Target, DNA polymerase beta subunit (possibly a single domain of it): MTKLSISNSDKKILEQILSKYPYRFYAYGSRTKGTARKYSDLDLCYQEEIPSYVLIEIKKDLEESNLPFIVELVNWKYMRPTFQKMIKKDLLPLS

Starting nanobody, numbered sequentially along the chain: QVQLQESGGGLVQAGGSLRLSCAASGTTVSNSAMGWYRQAPGKEREFVAAILKSGGAAYADSVKGRFTISRDNAKNTVYLQMNSLKPEDTAVYYCAVRELGADSSDSRLYWGQGTQVTVSS

Predicted complex (target, then binder):
């Protein structure tokens, strides 16, 4: 079963931030594949139309948090289709 | 625990108005990020509007200027006022809230059952 490769304490920080916003987020990349290193980025995507001022707020919360890695937040719709197909089966919902 | 009950949907002529209500239990709307989504047949569920914990409102571009989200903390209810309705607004409208789990290690988006809005031309 796919699990998110982050510590329990980091998971709580992440979830407290995400709980402030009524949107769906999905993880992908190394932290869903068991290949993450300690400081690897956490790759998240969303599929909803999130207004840009809300995205700025989410990114600020993530950046100002005590998480020990960078969280990348990317709109699924702007990913290249070949990349979408490559990662689709590995998307891990955080909601 | 968390339960959301939508109401206020129905059939309306283009240009008309409806007000949707979302009564919440198991959560407090004043302390929660809540939103409205909609899903037309054969389409993905899409974001419509949110009221953030900070109290600010956010809207999808397709509804901005026509829809207004608000909340009544005393009734623990969130509203979506929909004006100048168009046939493309036809969908099932869902209320949503994002809540932390008991140990704060998970959060999830909780959904209501939905209320149908049909806009005829």
């Amino acid at each position: 079963m796919t699990k998110l490769s982050i510590s329990n304490s980091d998971k709580k920080i992440l979830e407290q931030i995400l709980s402030k916003y009524p949107y769906r987020f999905y993880a992908y990349g190394s932290r869903t594949k068991g290949t993450a290193r300690k400081y690897s980025d956490l790759d998240l995507c969303y599929q909803e139309e999130i207004p840009s001022y809300v995205l700025i707020e989410i990114k600020k919360d993530l950046e100002e948090s005590n998480l020990p890695f960078i969280v990348e937040l990317v709109n699924w719709k702007y990913m290249r289709p070949t990349f979408q197909k490559m990662i689709k089966k590995d998307l891990l919902p955080l909601s | 625990q968390v339960q959301l009950q939508e109401s206020g949907g129905g059939l309306v002529q283009a240009g008309g108005s409806l007000r949707l209500s979302c009564a919440a239990s198991g959560t407090t709307v004043s302390n929660s990020a809540m939103g409205w989504y909609r899903q037309a047949p054969g389409k993905e569920r899409e974001f419509v509007a949110a009221i953030l914990k900070s109290g600010g409102a956010a809207y999808a571009d397709s509804v901005k200027g026509r829809f207004t989200i608000s909340r009544d903390n005393a009734k623990n209810t969130v509203y979506l006022q929909m004006n100048s309705l168009k046939p493309e607004d036809t969908a099932v409208y869902y209320c949503a809230v994002r809540e932390l789990g008991a140990d704060s290690s998970d959060s999830r988006l909780y959904w209501g059952q939905g209320t149908q809005v049909t806009v005829s031309s």

Every structure and binding outcome below was computed by a model, and none was measured.

The first mutant, S104G in CDR3, left the modelled interaction about level. Serine had only grazed the target's K12, E15 and Q16, and glycine stayed similarly loose, so the side chain seemed to contribute little. The starting design remained the incumbent.

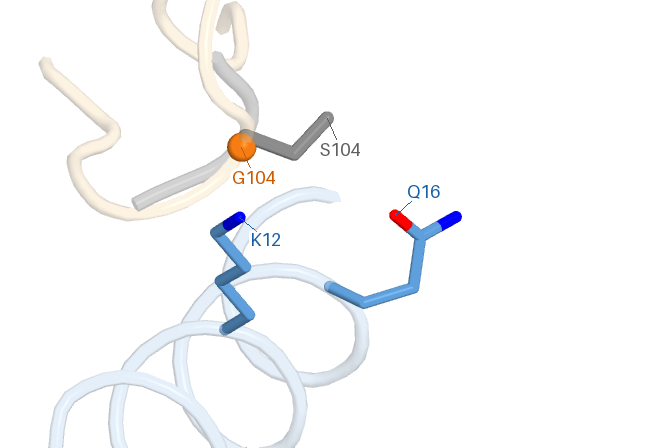
S104G near the target's K12 and Q16, with the old side chain in gray, the new one in orange and target residues in blue. Each close-up shows one of several predicted models, with close polar atoms joined by dashes; a bond that most other predictions lack is treated as absent in the text.

K53L, in CDR2, was predicted to strengthen binding and became the incumbent. The binder's lysine had hardly reached the target's K20, whereas leucine packed against it. Replacing a positive charge with a hydrocarbon probably suited the aliphatic stem of K20. The gain came even though the binder's D106 lost its salt bridge to K11, along with its proximity to the like-charged E15.

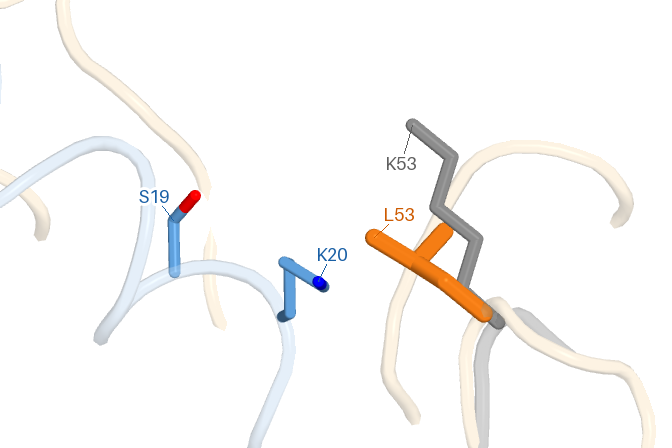
K53L beside the target's S19 and K20.

With D106S and R108K together in CDR3, the modelled interaction got stronger, and both edits were kept. Before and after, position 106 only skimmed the target's K11 and E15, and position 108 its S95. Removing an acid near E15 may have helped, but the contacts showed no cause, and neither edit could be credited separately.

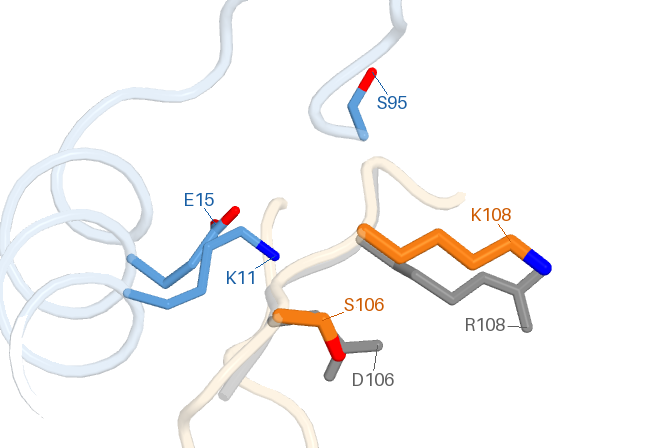
D106S and R108K with the target's K11, E15 and S95.

Combining G35N in CDR1, L53V in CDR2 and L109F in CDR3 made predicted binding far weaker, and the mutant was dropped. No reliable complex emerged. In the incumbent, G35 lay at the edge of the target's P22, L109 rested on P22 and R24, and L53 lay against K20. Larger side chains might have crowded the P22 loop, though the blame could not be divided.

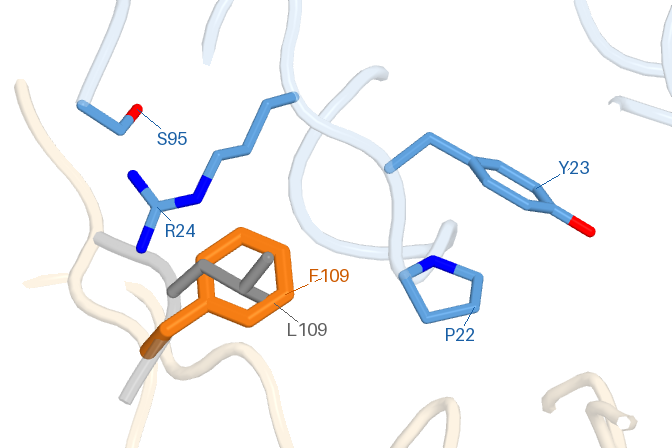
L109F with the target's P22, Y23, R24 and S95.

M34V, in CDR1, strengthened the modelled interaction and was carried forward. Valine, like methionine, made only glancing contact with the target's P22. The differences lay elsewhere: the binder's L52 now packed on Y21 and its L53 formed a backbone-to-backbone hydrogen bond with K20, while R98 eased off Y21 and L109 off R24. The smaller residue may have acted indirectly, letting CDR2 settle against the target.

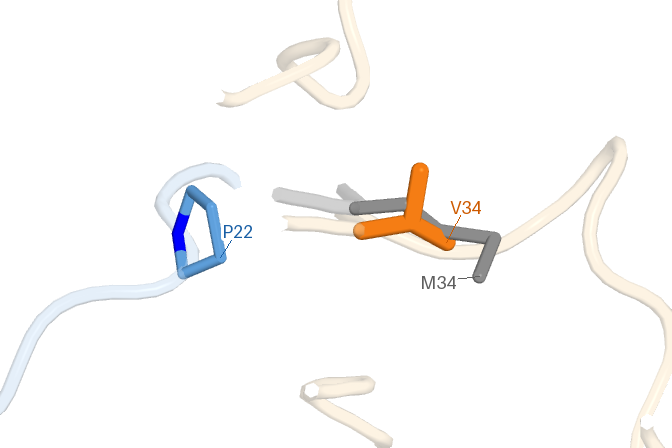
M34V near the target's P22.

Predicted binding rose again with G101S in CDR3, giving a new incumbent. Neither glycine nor serine held a lasting contact with the target. However, the binder's S104 gained packing and a hydrogen bond with Q16 on the target helix, while R98 lost its salt bridge to E15. Serine is less flexible than glycine and may have favored a different loop shape.

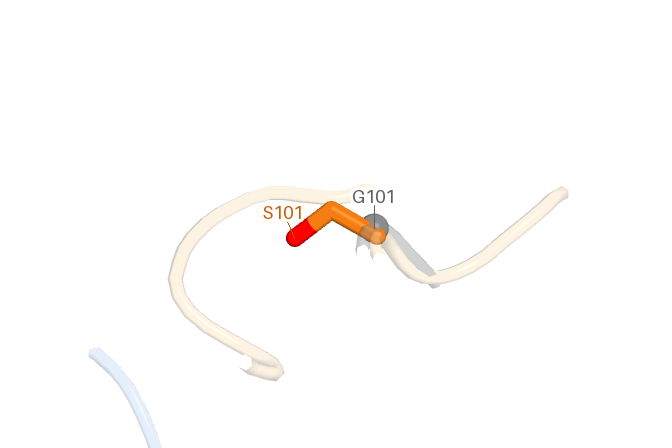
G101S, with no target residue near enough to be drawn.

S104G, retried on this background, made no appreciable difference to predicted binding and was not kept. This time serine had been packed against the target's K12 and Q16 and hydrogen-bonded to Q16. Glycine gave up those contacts, but the neighboring S105 picked up packing on K12, which may have compensated.

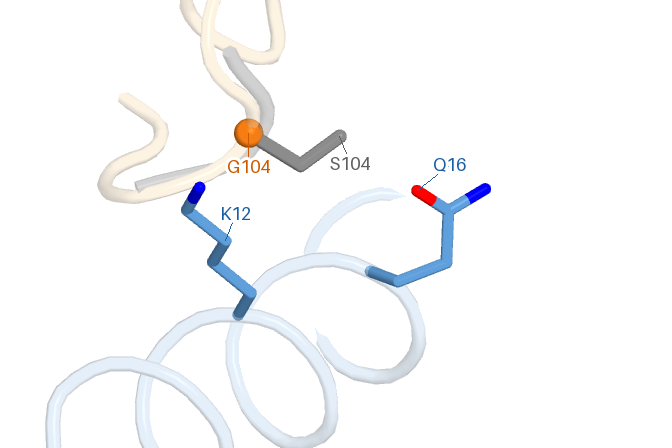
S104G alongside the target's K12 and Q16.

The modelled interaction got much weaker with V34T in CDR1 plus S106F and S107I in CDR3, so the incumbent stood. The model could not place this mutant with confidence. V34 and S106 had made only marginal contacts, but S107 had hydrogen-bonded to the target's E15 through both backbone and side chain, and had packed on S19. Isoleucine has no hydroxyl to offer that carboxylate, although either of the other edits could also have been responsible.

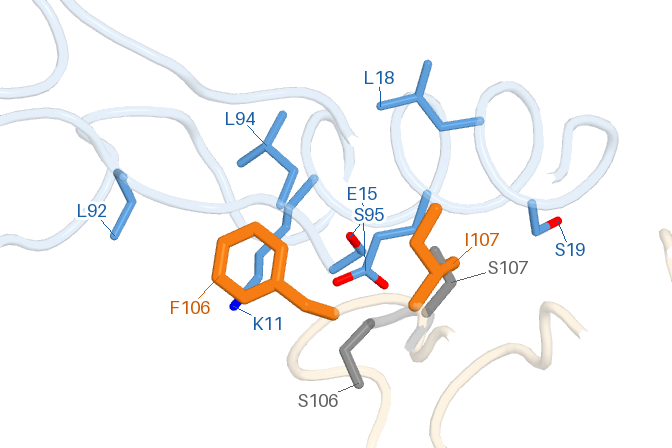
S107I and S106F among the target's K11, E15, L18, S19, L92, L94 and S95.

L53I, in CDR2, was predicted to weaken binding and was set aside. Isoleucine still packed on the target's K20, but the backbone hydrogen bond was gone, and the binder's R98 shifted from L18 and P22 toward Y21. Branching next to the backbone may have hindered the close approach that leucine allowed.

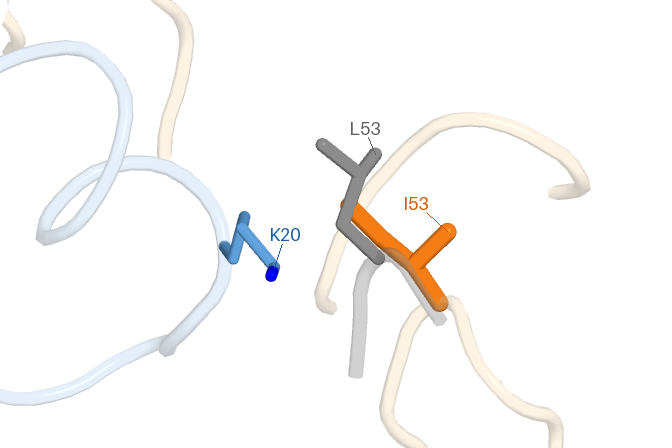
L53I against the target's K20.

With S106R in CDR3, the modelled interaction stayed essentially unchanged, as did the incumbent. Arginine merely brushed the target's E15, just as serine had. An opposite charge was available, but no salt bridge formed, and the long side chain seemed simply to be tolerated.

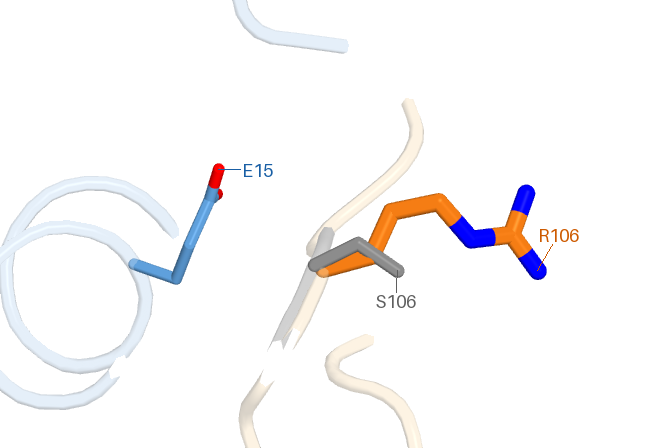
S106R near the target's E15.

A33L, in CDR1, sharply weakened predicted binding and was discarded. Alanine had nestled against the target's K20, Y21 and P22, where a helix gives way to a loop, and with leucine no dependable binding arrangement was found. The space probably fitted a methyl group and little more.

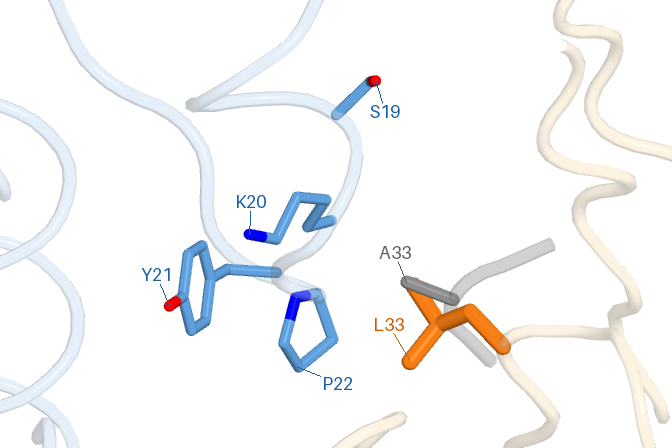
A33L with the target's S19, K20, Y21 and P22.

A mutant with three CDR2 edits, A50P, L53I and A58F, gave a far weaker modelled interaction and was not adopted. Proline rested on the target's P22 as alanine had, and phenylalanine extended the contact at position 58 from Y53 to P51 and V54. Meanwhile I53 again lacked the backbone bond to K20, and the binder's L52 lost V54 and its R98 lost P22. L53I had already been harmful alone, but the larger drop suggested a further cost from the proline, the aromatic ring or both.

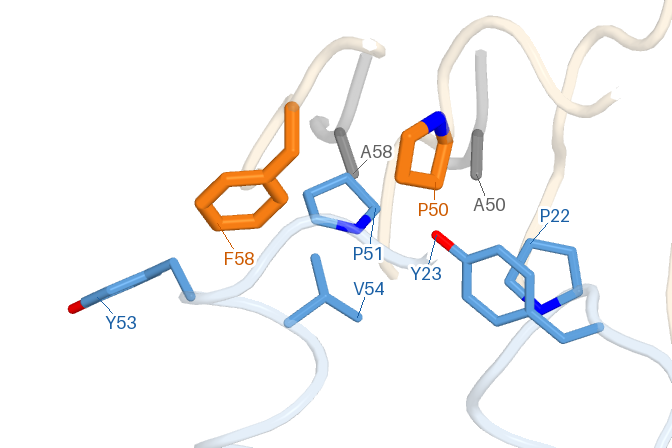
A58F and A50P with the target's P22, Y23, P51, Y53 and V54.

Predicted binding fell with R98N in CDR3, and arginine was retained. It had hydrogen-bonded to the backbone of the target's L18, Y23 and L94 while lying against L18, S19, P22 and S95. Asparagine bonded to the backbone of L18 and Y21 and kept only the packing on S19. It was apparently too short to tie the helix, the loop and the C-terminal end together.

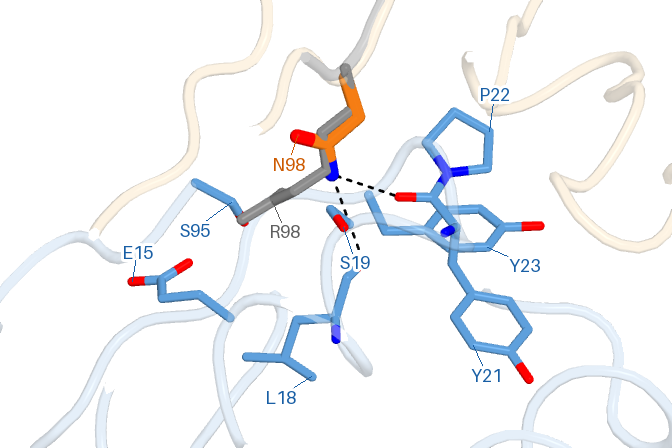
R98N among the target's E15, L18, S19, Y21, P22, Y23 and S95.

G35L, in CDR1, weakened the modelled interaction severely and was rejected. Glycine had sat just within reach of the target's P22, and the leucine mutant yielded no trustworthy complex. As the earlier mutant containing G35N had hinted, there may be little room for a side chain here, either against the target or within the nanobody.

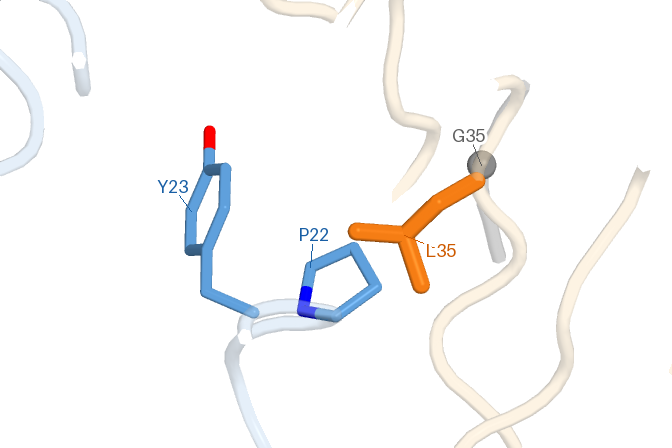
G35L laid onto the incumbent's pose, with the target's P22 and Y23.

S106F alone, in CDR3, was predicted to weaken binding greatly, leaving the incumbent in place. Where serine had hardly met the target's E15, phenylalanine packed against L4, K11, L14, E15 and L94. The binder's R98 regained its salt bridge to E15 but lost P22, while L100 lost S19 and S104 lost K12. Since arginine had been tolerated here, size alone was an unlikely cause. The rigid ring may have wedged in and displaced the rest of CDR3.

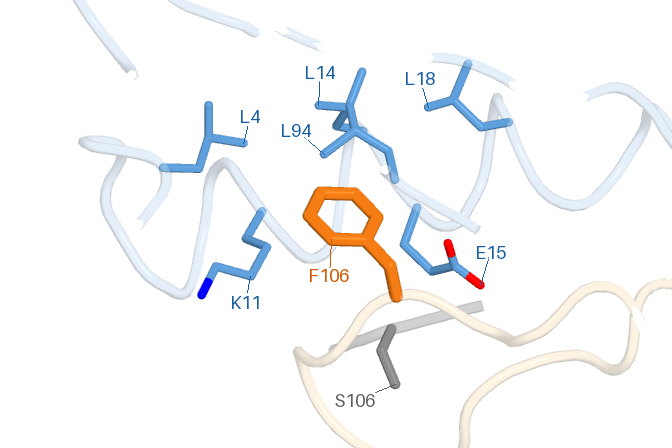
S106F among the target's L4, K11, L14, E15, L18 and L94.

G56K and A57L in CDR2, together with S104G in CDR3, made the modelled interaction stronger, and all were carried forward. Glycine 56 had had no stable partner, whereas lysine packed on the target's E57 and formed a salt bridge with it. L57 made a backbone hydrogen bond to Y53, which A57 had only grazed in the incumbent. G104 again gave up Q16 as S105 took up K12. Because S104G alone had been neutral, the CDR2 pair was the likelier source of the gain, though neither was tested singly.

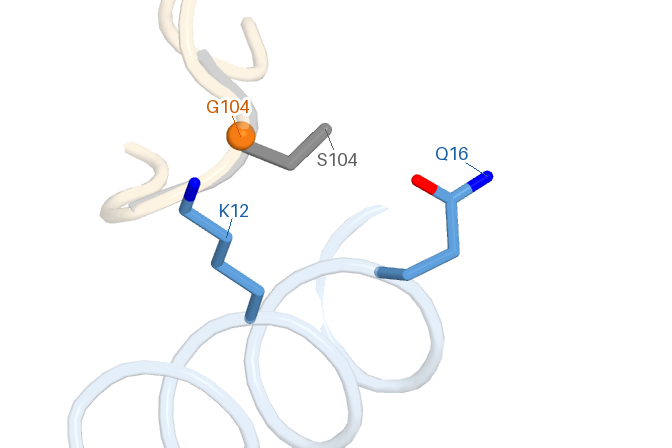
S104G next to the target's K12 and Q16.

With A58W in CDR2, predicted binding dropped steeply, and the edit was not kept. Alanine had lain against the target's Y53, and the tryptophan mutant could not be docked convincingly. The indole was probably too bulky for this spot, consistent with the earlier mutant containing A58F.

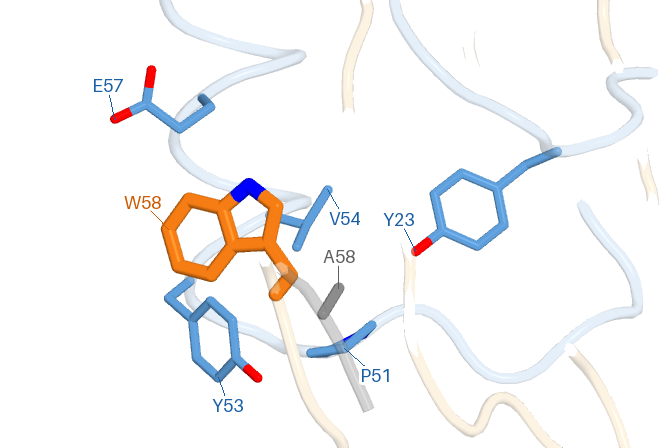
A58W with the target's Y23, P51, Y53, V54 and E57.

The best design carried M34V, K53L, G56K, A57L, G101S, S104G, D106S and R108K. It had a confidently modelled interface and was predicted to bind far more strongly than the start.

Final sequence: QVQLQESGGGLVQAGGSLRLSCAASGTTVSNSAVGWYRQAPGKEREFVAAILLSGKLAYADSVKGRFTISRDNAKNTVYLQMNSLKPEDTAVYYCAVRELSADGSSSKLYWGQGTQVTVSS

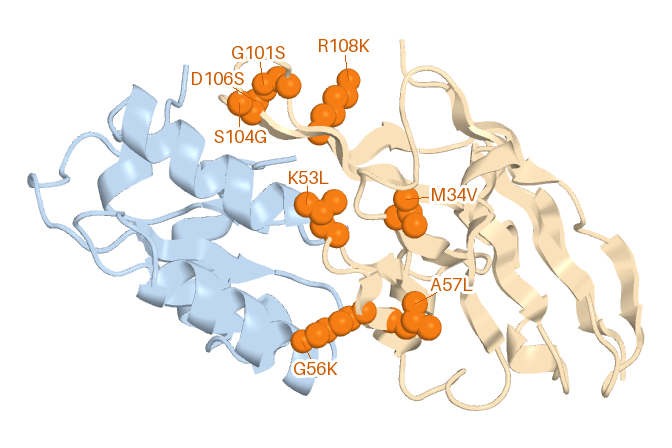
The final complex, with the target in pale blue, the binder in pale orange and side chains that differ from the start as orange spheres.

On this target, the predictions favored a close fit around the K20 to Y23 stretch, using the binder's small A33, G35 and A50, with the compact V34 alongside. Framework residues Y37 and F47 covered the target's P22, Y23, E48 and P51, although they were never varied. In CDR2, the predictions favored leucine at 53 against K20 and alanine at 58 against Y53; the best design also paired a positive residue at 56 with the target's E57. In CDR3, they favored the long R98 for bonding to the target's backbone, while S107 offered a hydroxyl to E15 and the hydrophobic L100 and L109 lay on the helix and loop. Serine was preferred to glycine at 101, and position 104 accepted either.

The predictions argued against bulk at 33, 35 and 58, isoleucine at 53, a short side chain at 98 and phenylalanine at 106, where added contacts came at the expense of existing ones.